# Designing a minibinder against a DUF3991 domain protein

A phenylalanine on one helix of the target, flanked by leucines and a valine, marks this site on a DUF3991 domain-containing protein from Limosilactobacillus reuteri. Polar and charged side chains border this hydrophobic patch. The binder is a helical miniprotein of 73 residues. All structures and outcomes here are computed predictions, and none has been checked by experiment.

Target sequence: RQPTHASFDYLTKTRKLSPKLIQEMYKAGLLRELRNGDAFFVWYDHQHKEVGGDEQGTSINHQKFGKRGTRKKVAWGAKKHFGFHFSVNFGNQPERLYVFESPIGALSFAQMHAKEYHGKQRFLSLNGSGSKVETITKFIGEFGVPKELHLGLDTDLGGFNGVLKAKQQVDWLKSLNIPALNDMKLVIDQPDHKYKDWNEQLQKNQDKSLHQQS

Starting binder: MKKISEEELRDYLKDKLNEEFIDAIIAFFYGDKKEAIKRSREIAVYLFGNDEKNIKRYVERIKYPVEELKKKL

Folding the sequences together gives this model.
Amino acid sequence: RQPTHASFDYLTKTRKLSPKLIQEMYKAGLLRELRNGDAFFVWYDHQHKEVGGDEQGTSINHQKFGKRGTRKKVAWGAKKHFGFHFSVNFGNQPERLYVFESPIGALSFAQMHAKEYHGKQRFLSLNGSGSKVETITKFIGEFGVPKELHLGLDTDLGGFNGVLKAKQQVDWLKSLNIPALNDMKLVIDQPDHKYKDWNEQLQKNQDKSLHQQS
Amino acid sequence: MKKISEEELRDYLKDKLNEEFIDAIIAFFYGDKKEAIKRSREIAVYLFGNDEKNIKRYVERIKYPVEELKKKL
């Protein structure tokens, strides 16, 4: 029997992520398919040990899951204050850390914008709203202080609240008088205000490209 | 649309959101334009300092999730 491709089809066809990007995530061990066909976005610590993951349903059921239409869950036993993350390294330019509420949001932003910056880039999903801002602190402590911290949270109330909480957390970090933290710039990179998240914006851009093809 | 009182909405939000953000949400929810701009601008100045372009964008952007909240309640 052939393996299922449910996670690949969902991510590339339903969520409009690049097949090449998704294949790279599988090859890197950052993504796998669970037995039920769900996507599993793998969390690694700084020693590259698996410490958790995000389970992303790939069967649409609006009656069961509402407007979102799919199951979403942090894996049982996932370690506190970790999340899905990956890196893009194009050179020796200043390092940026981008923060999102979901792996699909992070991948969507990277697909649209990673090529626009030639330095080291790190992408982190908080697996939820800004109530998870301690994950940012832990990540910076374990992976290093970026020159720029970009908040790409969703544009719902949780996302706006999360931006405020993240700014408060950054202010607390800067009160520690560590030079690298003092130099860190906070940038707010939420999607266009009419889109809930970066994936909705990605999908809109895909529709625009199709209408402009000749 | 159900008429939820300001006290009821504040109680609903107080365990979910920061108090400063709640004040802005309530002002937008009940159409108090002057208070809504004041409160969201205070938050935006905290976030963006003297970057007036981003302050204006922030104040304008908050109204959309408040409209979603109105549909929910």
């Amino acid at each position: 029997r052939q393996p299922t491709h449910a996670s690949f089809d969902y991510l590339t066809k339903t969520r409009k992520l690049s097949p090449k990007l998704i294949q790279e995530m599988y090859k890197a061990g950052l993504l796998r398919e669970l037995r039920n066909g769900d996507a599993f976005f793998v969390w690694y610590d700084h020693q590259h040990k698996e410490v958790g993951g995000d389970e992303q349903g790939t069967s649409i059921n609006h009656q069961k899951f509402g407007k979102r239409g799919t199951r979403k869950k942090v894996a049982w036993g996932a370690k506190k204050h970790f999340g899905f993350h990956f890196s893009v390294n194009f050179g020796n330019q200043p390092e940026r850390l981008y923060v999102f509420e979901s792996p699909i949001g992070a991948l969507s932003f990277a697909q649209m914008h990673a090529k626009e910056y030639h330095g080291k880039q790190r992408f982190l999903s908080l697996n939820g709203s800004g109530s998870k801002v301690e994950t940012i602190t832990k990540f910076i402590g374990e992976f290093g202080v970026p020159k720029e911290l970009h908040l790409g949270l969703d544009t719902d109330l949780g996302g706006f609240n999360g931006v405020l909480k993240a700014k408060q957390q950054v202010d607390w970090l800067k009160s520690l008088n560590i030079p690298a933290l003092n130099d860190m710039k906070l940038v707010i990179d939420q999607p266009d205000h009419k889109y809930k998240d970066w994936n909705e914006q990605l999908q809109k851009n895909q529709d625009k490209s199709l209408h402009q093809q000749s | 649309m159900k008429k939820i009182s300001e006290e009821e909405l504040r109680d609903y939000l107080k365990d979910k959101l920061n108090e400063e953000f709640i004040d802005a949400i309530i002002a937008f929810f009940y159409g108090d334009k002057k208070e809504a701009i004041k409160r969201s601008r205070e938050i935006a100045v905290y976030l963006f300092g003297n970057d007036e372009k981003n302050i204006k964008r922030y104040v304008e952007r908050i109204k959309y999730p408040v409209e979603e909240l109105k549909k929910k309640l």

Each round makes one or more swaps in the parent sequence, the best binder up to that point, and is judged against it.

## Round 1: Leu69 to Val

Swapping Leu69 to Val lowers predicted affinity, so leucine stays. Leu69, in the binder's fourth helix, rests against target Leu157. Valine is shorter and less suited to helices, either of which could matter, but the variant cannot be placed reliably on the target.

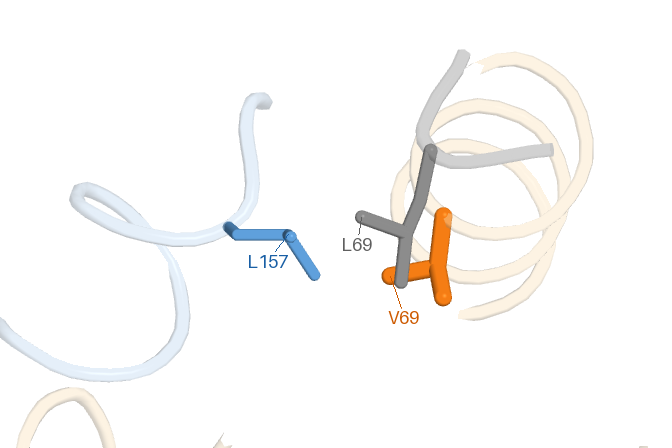
Leu69 to Val beside target Leu157, with the old side chain gray, the new one orange and the target residue blue. The close-ups each come from a single predicted structure, whose polar contacts are dashed; the text goes by what most predictions agree on, which may be fewer bonds.

## Round 2: Leu47 to Asp

With Leu47 changed to Asp, the design ranks far worse and is dropped. This third-helix leucine lies against target Val163, Lys167 and Ile188. No dependable complex emerges, probably because burying a short, charged side chain in this largely nonpolar spot is costly.

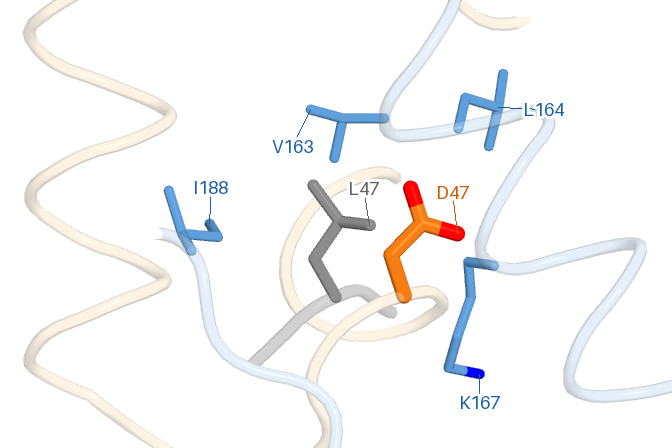
Leu47 to Asp among target Val163, Leu164, Lys167 and Ile188.

## Round 3: Leu69 to Ala

Leu69 to Ala scores far below the parent sequence, which is retained. The variant's placement is uncertain. Alanine favors helices yet fares worse than valine, suggesting that the loss of hydrophobic bulk near target Leu157 matters.

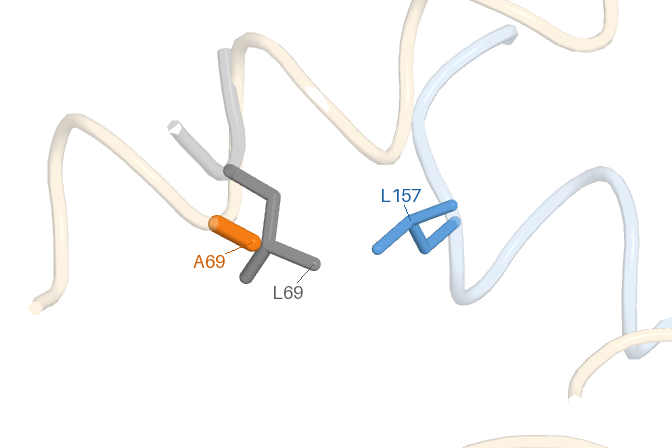
Leu69 to Ala near target Leu157, with the variant laid onto the earlier design's pose.

## Round 4: Glu20 to Asn

Predicted affinity is essentially unchanged by Glu20 to Asn, and the swap is not kept. Glu20, in the binder's second helix, only grazes target Gln168, and asparagine makes no lasting contact, so there appears to be little to lose.

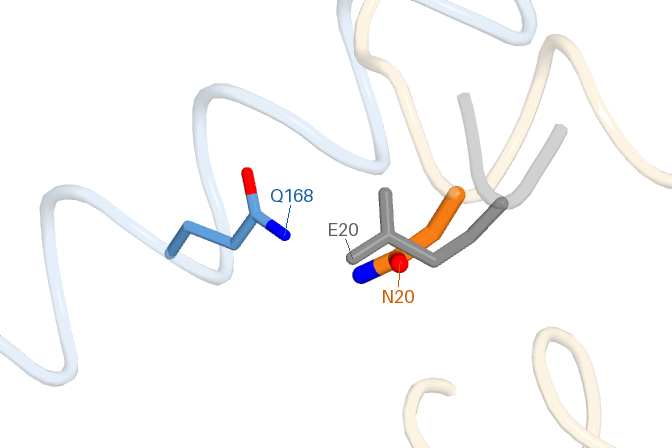
Glu20 to Asn near target Gln168.

## Round 5: Lys16 to Tyr, Asn18 to Lys, Arg41 to Lys, Ile43 to Val

Together, Lys16 to Tyr, Asn18 to Lys, Arg41 to Lys and Ile43 to Val make predicted affinity fall sharply. None is kept.

In the parent sequence, loop residue Asn18 touches target Leu164, hydrogen-bonds to Gln168 and makes a backbone hydrogen bond with Asn161. Binder Lys16 and Ile43 merely brush the target, and Arg41 has no stable contact. Position 18 thus seems to have most at stake, but the variant has no reliable placement and no swap is isolated.

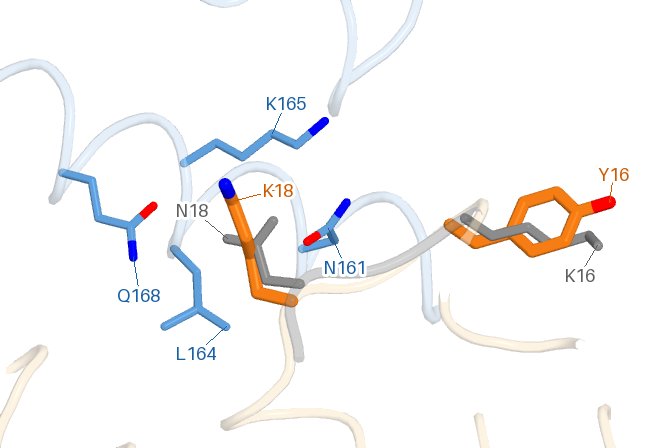
Asn18 to Lys and Lys16 to Tyr near target Asn161, Leu164, Lys165 and Gln168.

## Round 6: Leu17 to Met

The Leu17 to Met variant is predicted to bind more tightly and becomes the parent sequence. At this loop position, both side chains meet target Leu157 and Asn161. Flexible methionine may settle more comfortably there, though the contacts themselves do not explain the gain.

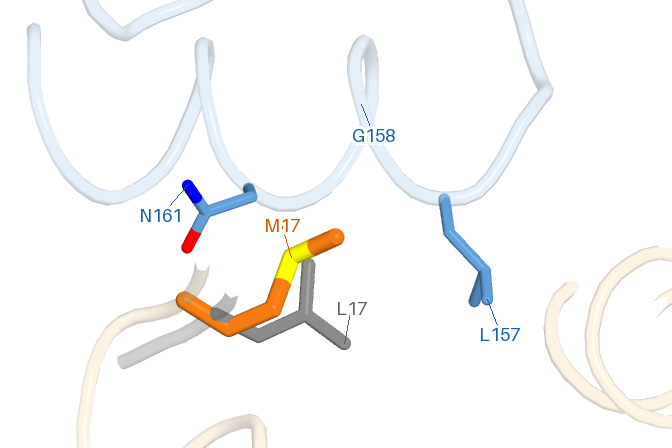
Leu17 to Met beside target Leu157, Gly158 and Asn161.

## Round 7: Asn18 to Asp, Glu20 to Gln, Leu47 to Glu, Arg57 to Asp

The combination of Asn18 to Asp, Glu20 to Gln, Leu47 to Glu and Arg57 to Asp ranks far worse and is discarded. Its bound arrangement is unclear.

An acid again replaces binder Leu47, which now also touches target Leu164, and another replaces the hydrogen-bonding Asn18. Binder Glu20 and Arg57 only skim target Gln168 and His193, respectively. Round 2 makes position 47 a plausible cause, without clearing the others.

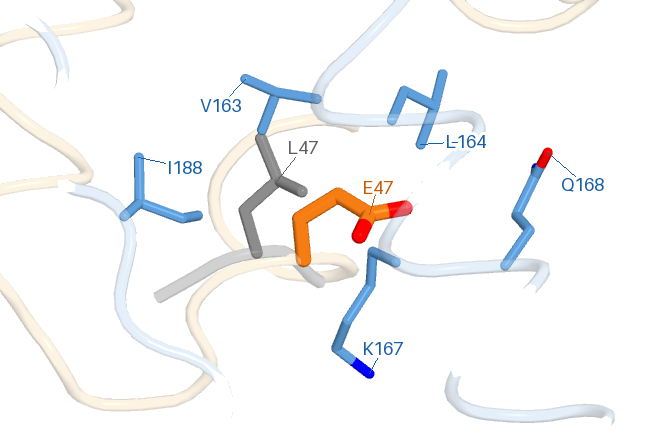
Leu47 to Glu, laid onto the earlier design's pose, among target Val163, Leu164, Lys167, Gln168 and Ile188.

## Round 8: Lys16 to Asp

Lys16 to Asp scores about level with the parent sequence, so lysine remains. Either loop residue makes a backbone hydrogen bond with target Asn161. Such a bond need not depend on the binder's side chain, which may be why the charge reversal is tolerated.

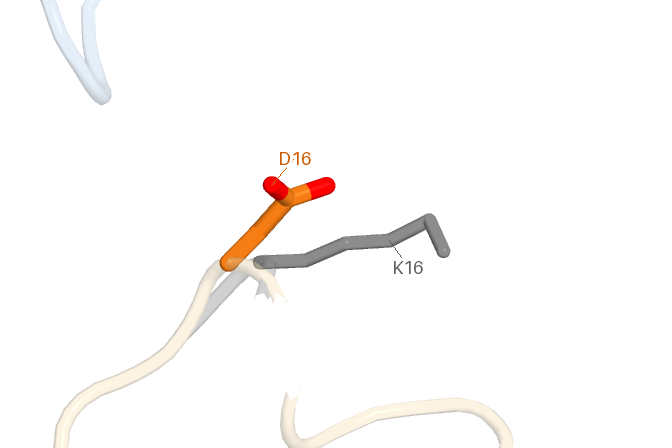
Lys16 to Asp, with no target residue near enough to be drawn.

## Round 9: Phe21 to Tyr, Ile43 to Val, Tyr46 to Glu, Arg61 to Ala

A variant carrying Phe21 to Tyr, Ile43 to Val, Tyr46 to Glu and Arg61 to Ala is predicted to bind much more weakly and is set aside.

All four original residues engage the target. Phe21 covers target Leu157, Phe160 and Asn161, and Ile43 meets Leu164. Tyr46 lies along target Leu164, Lys167 and Gln168 and hydrogen-bonds to Asp171. Arg61 leans on target Phe160 and His193, hydrogen-bonding to Thr155 and the His193 backbone. The swaps probably disrupt several of these interactions, but there is no trustworthy complex and the blame cannot be apportioned.

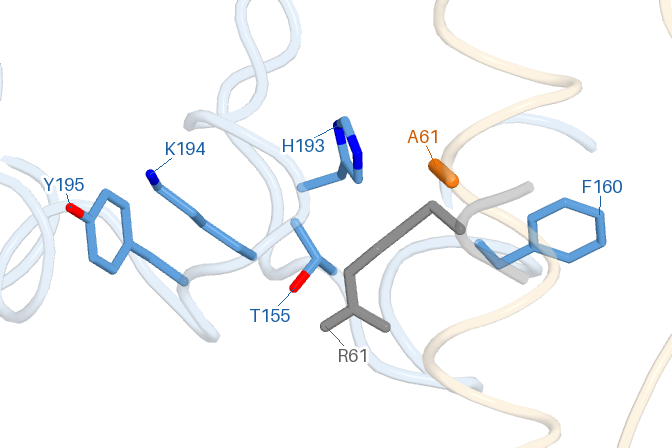
Arg61 to Ala near target Thr155, Phe160 and His193.

## Round 10: Leu69 to Met

Leu69 to Met ranks worse, leaving the parent sequence in place. Methionine still reaches target Leu157, but binder Leu47 loses touch with target Leu164. Taken with valine and alanine, this suggests that leucine's shape matters as well as its size.

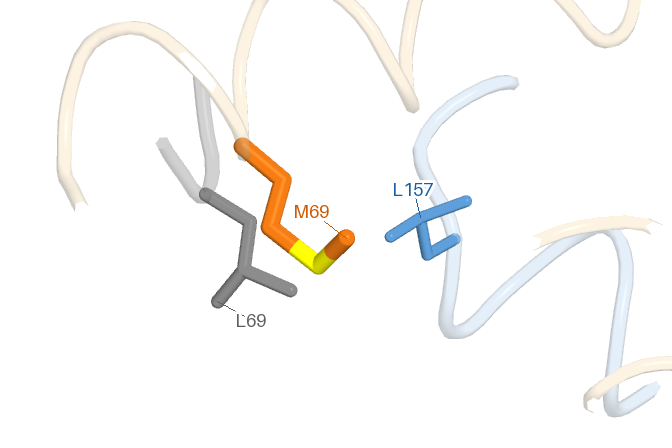
Leu69 to Met beside target Leu157.

## Round 11: Pro65 to Leu

Predicted affinity rises sharply with Pro65 to Leu, and the swap is carried forward. Both residues contact target Asp156, Leu157 and Phe160 from the fourth helix, but their neighbors adjust. Binder Ile62 now reaches target Phe160, and Arg61 settles against target Thr155 and hydrogen-bonds to its backbone, while Leu69 leaves target Leu157.

Proline lacks the amide hydrogen needed for regular helical bonding. Leucine may therefore both relax the helix and offer the patch more hydrophobic surface.

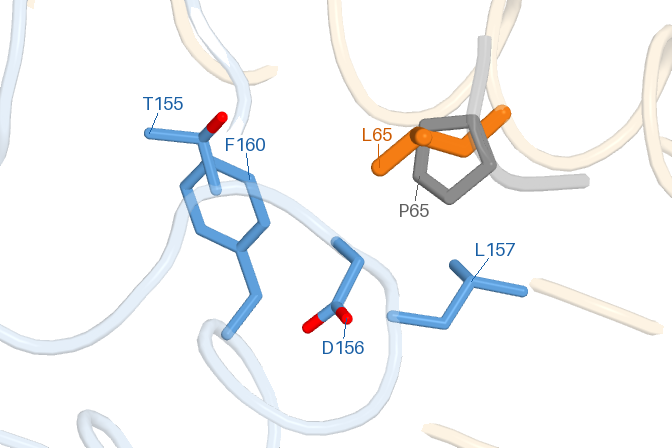
Pro65 to Leu among target Thr155, Asp156, Leu157 and Phe160.

## Round 12: Val66 to Thr

Changing Val66 to Thr gives a design that scores far below the new parent sequence, so valine stays. Neither residue holds a contact with the target, although binder Arg61 no longer nestles against target Thr155. That hardly explains so large a loss. Threonine's hydroxyl may unsettle the fourth helix or its fit within the binder.

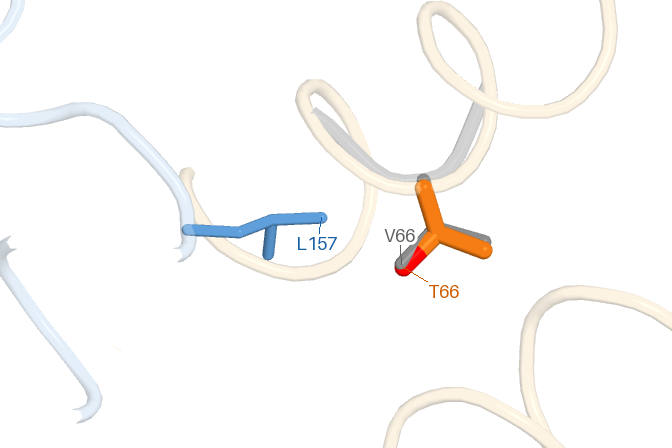
Val66 to Thr near target Leu157.

## Round 13: Asp15 to Glu, Lys16 to Asp, Asn18 to Ala, Phe48 to Tyr

With Asp15 to Glu, Lys16 to Asp, Asn18 to Ala and Phe48 to Tyr, the design ranks better, and all four swaps enter the parent sequence.

Where Lys16 only brushes target Asn161, Asp16 forms a salt bridge and a backbone hydrogen bond with target Lys165. Ala18 keeps the backbone bond with target Asn161 and the contact with Leu164, but gives up the hydrogen bond to Gln168. Binder Glu20 takes over that partner and also touches Leu164. Position 15 still has no stable target contact, and either ring at 48 meets target Ile188.

The rearranged polar contacts may explain the gain, but no swap can claim it. Lys16 to Asp alone makes little difference in round 8, in an earlier parent sequence.

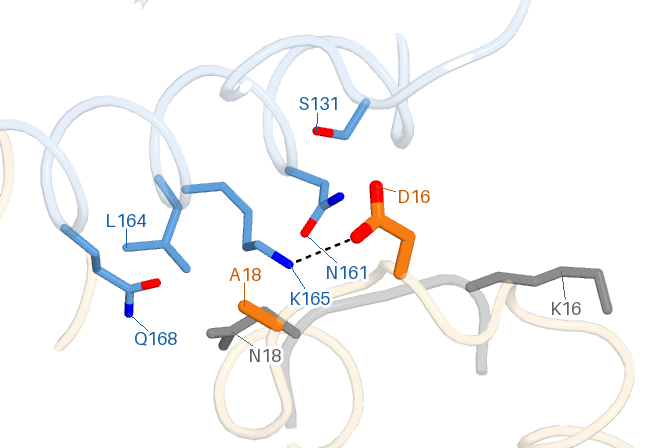
Asn18 to Ala and Lys16 to Asp near target Ser131, Asn161, Leu164, Lys165 and Gln168.

## Round 14: Leu47 to Phe

The Leu47 to Phe variant is predicted to bind more weakly and is not kept. The ring retains contact with target Val163, Leu164 and Ile188 but loses Lys167. Binder Glu20 also parts from target Leu164, and Tyr46 loses a hydrogen bond to the target's Gln168 backbone. The extra bulk may nudge these neighbors out of position.

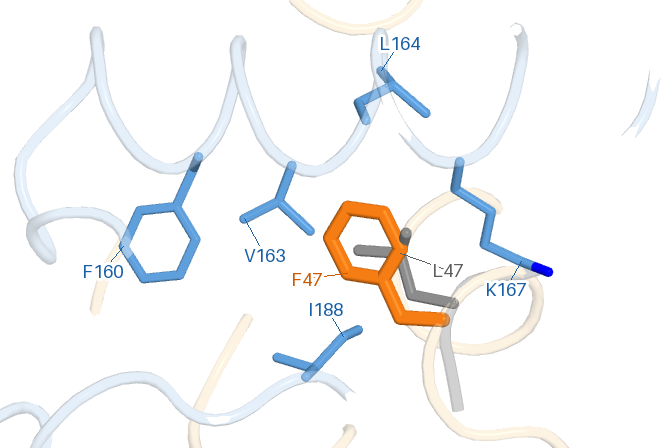
Leu47 to Phe among target Phe160, Val163, Leu164, Lys167 and Ile188.

## Round 15: Leu47 to Arg

Predicted affinity falls with Leu47 to Arg, and leucine again stays. Arginine keeps target Val163 and Ile188 but trades Leu164 and Lys167 for Phe160 and a hydrogen bond to Gln190. Its long stem may partly mimic leucine while its tip finds a polar partner, which could explain a milder loss than with aspartate.

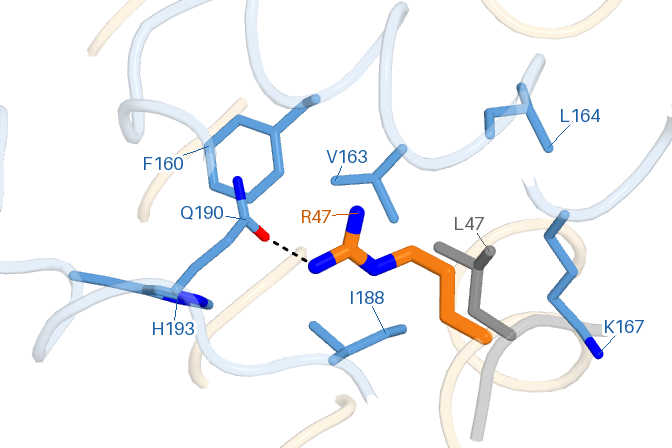
Leu47 to Arg among target Phe160, Val163, Leu164, Lys167, Ile188 and Gln190.

## Round 16: Leu65 to Asp

Leu65 to Asp ranks far worse and is rejected. Aspartate touches target Leu157 but loses Asp156 and Phe160. Binder Arg61 stops leaning on target His193, although Ile62 gains a contact with Leu157. The carboxylate probably suits the hydrophobic patch poorly and may be repelled by target Asp156.

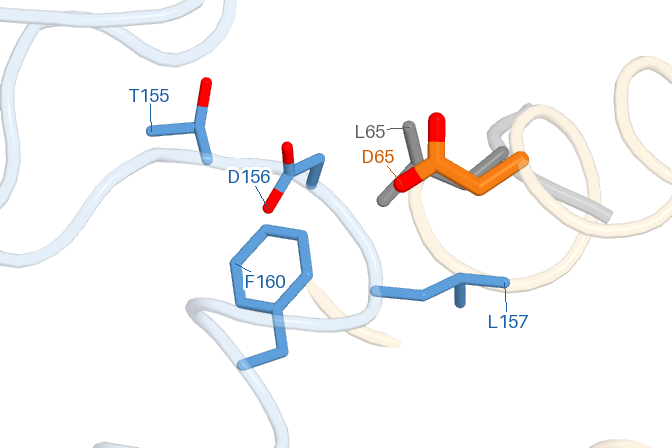
Leu65 to Asp near target Thr155, Asp156, Leu157 and Phe160.

## The final design

The best design comes from round 13 and ranks far better than the start. It carries Asp15 to Glu, Lys16 to Asp, Leu17 to Met, Asn18 to Ala, Phe48 to Tyr and Pro65 to Leu, and its interface is predicted with confidence.

Final binder: MKKISEEELRDYLKEDMAEEFIDAIIAFFYGDKKEAIKRSREIAVYLYGNDEKNIKRYVERIKYLVEELKKKL

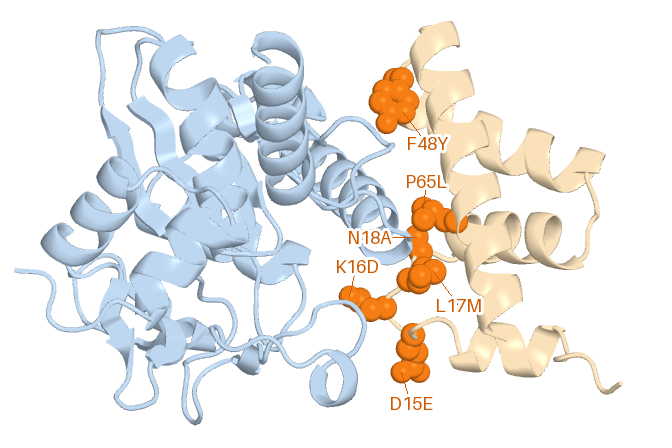
The final complex, with the target pale blue, the binder pale orange and side chains that differ from the start as orange spheres.

## What this target wants

The predictions favor well-fitted hydrophobic side chains over target Leu157, Phe160, Val163, Leu164 and Ile188. Leucine is the best residue tried at binder positions 47 and 65, and methionine is preferred to leucine at 17. Binder Phe21, Tyr46 and Arg61 supply broad contacts, the last two adding hydrogen bonds, though none is tested alone.

At the polar border, the favored design pairs binder Asp16 with target Lys165 and binder Glu20 with target Gln168, alongside a small Ala18. The evidence supports this arrangement only as part of a set of swaps.

The predictions argue against a charge or a bulky ring at 47, and against proline or aspartate at 65. They also favor keeping Val66 and, at least while proline occupies 65, Leu69. Val66 shows that a nonpolar side chain can be worth preserving even without a stable contact to the target.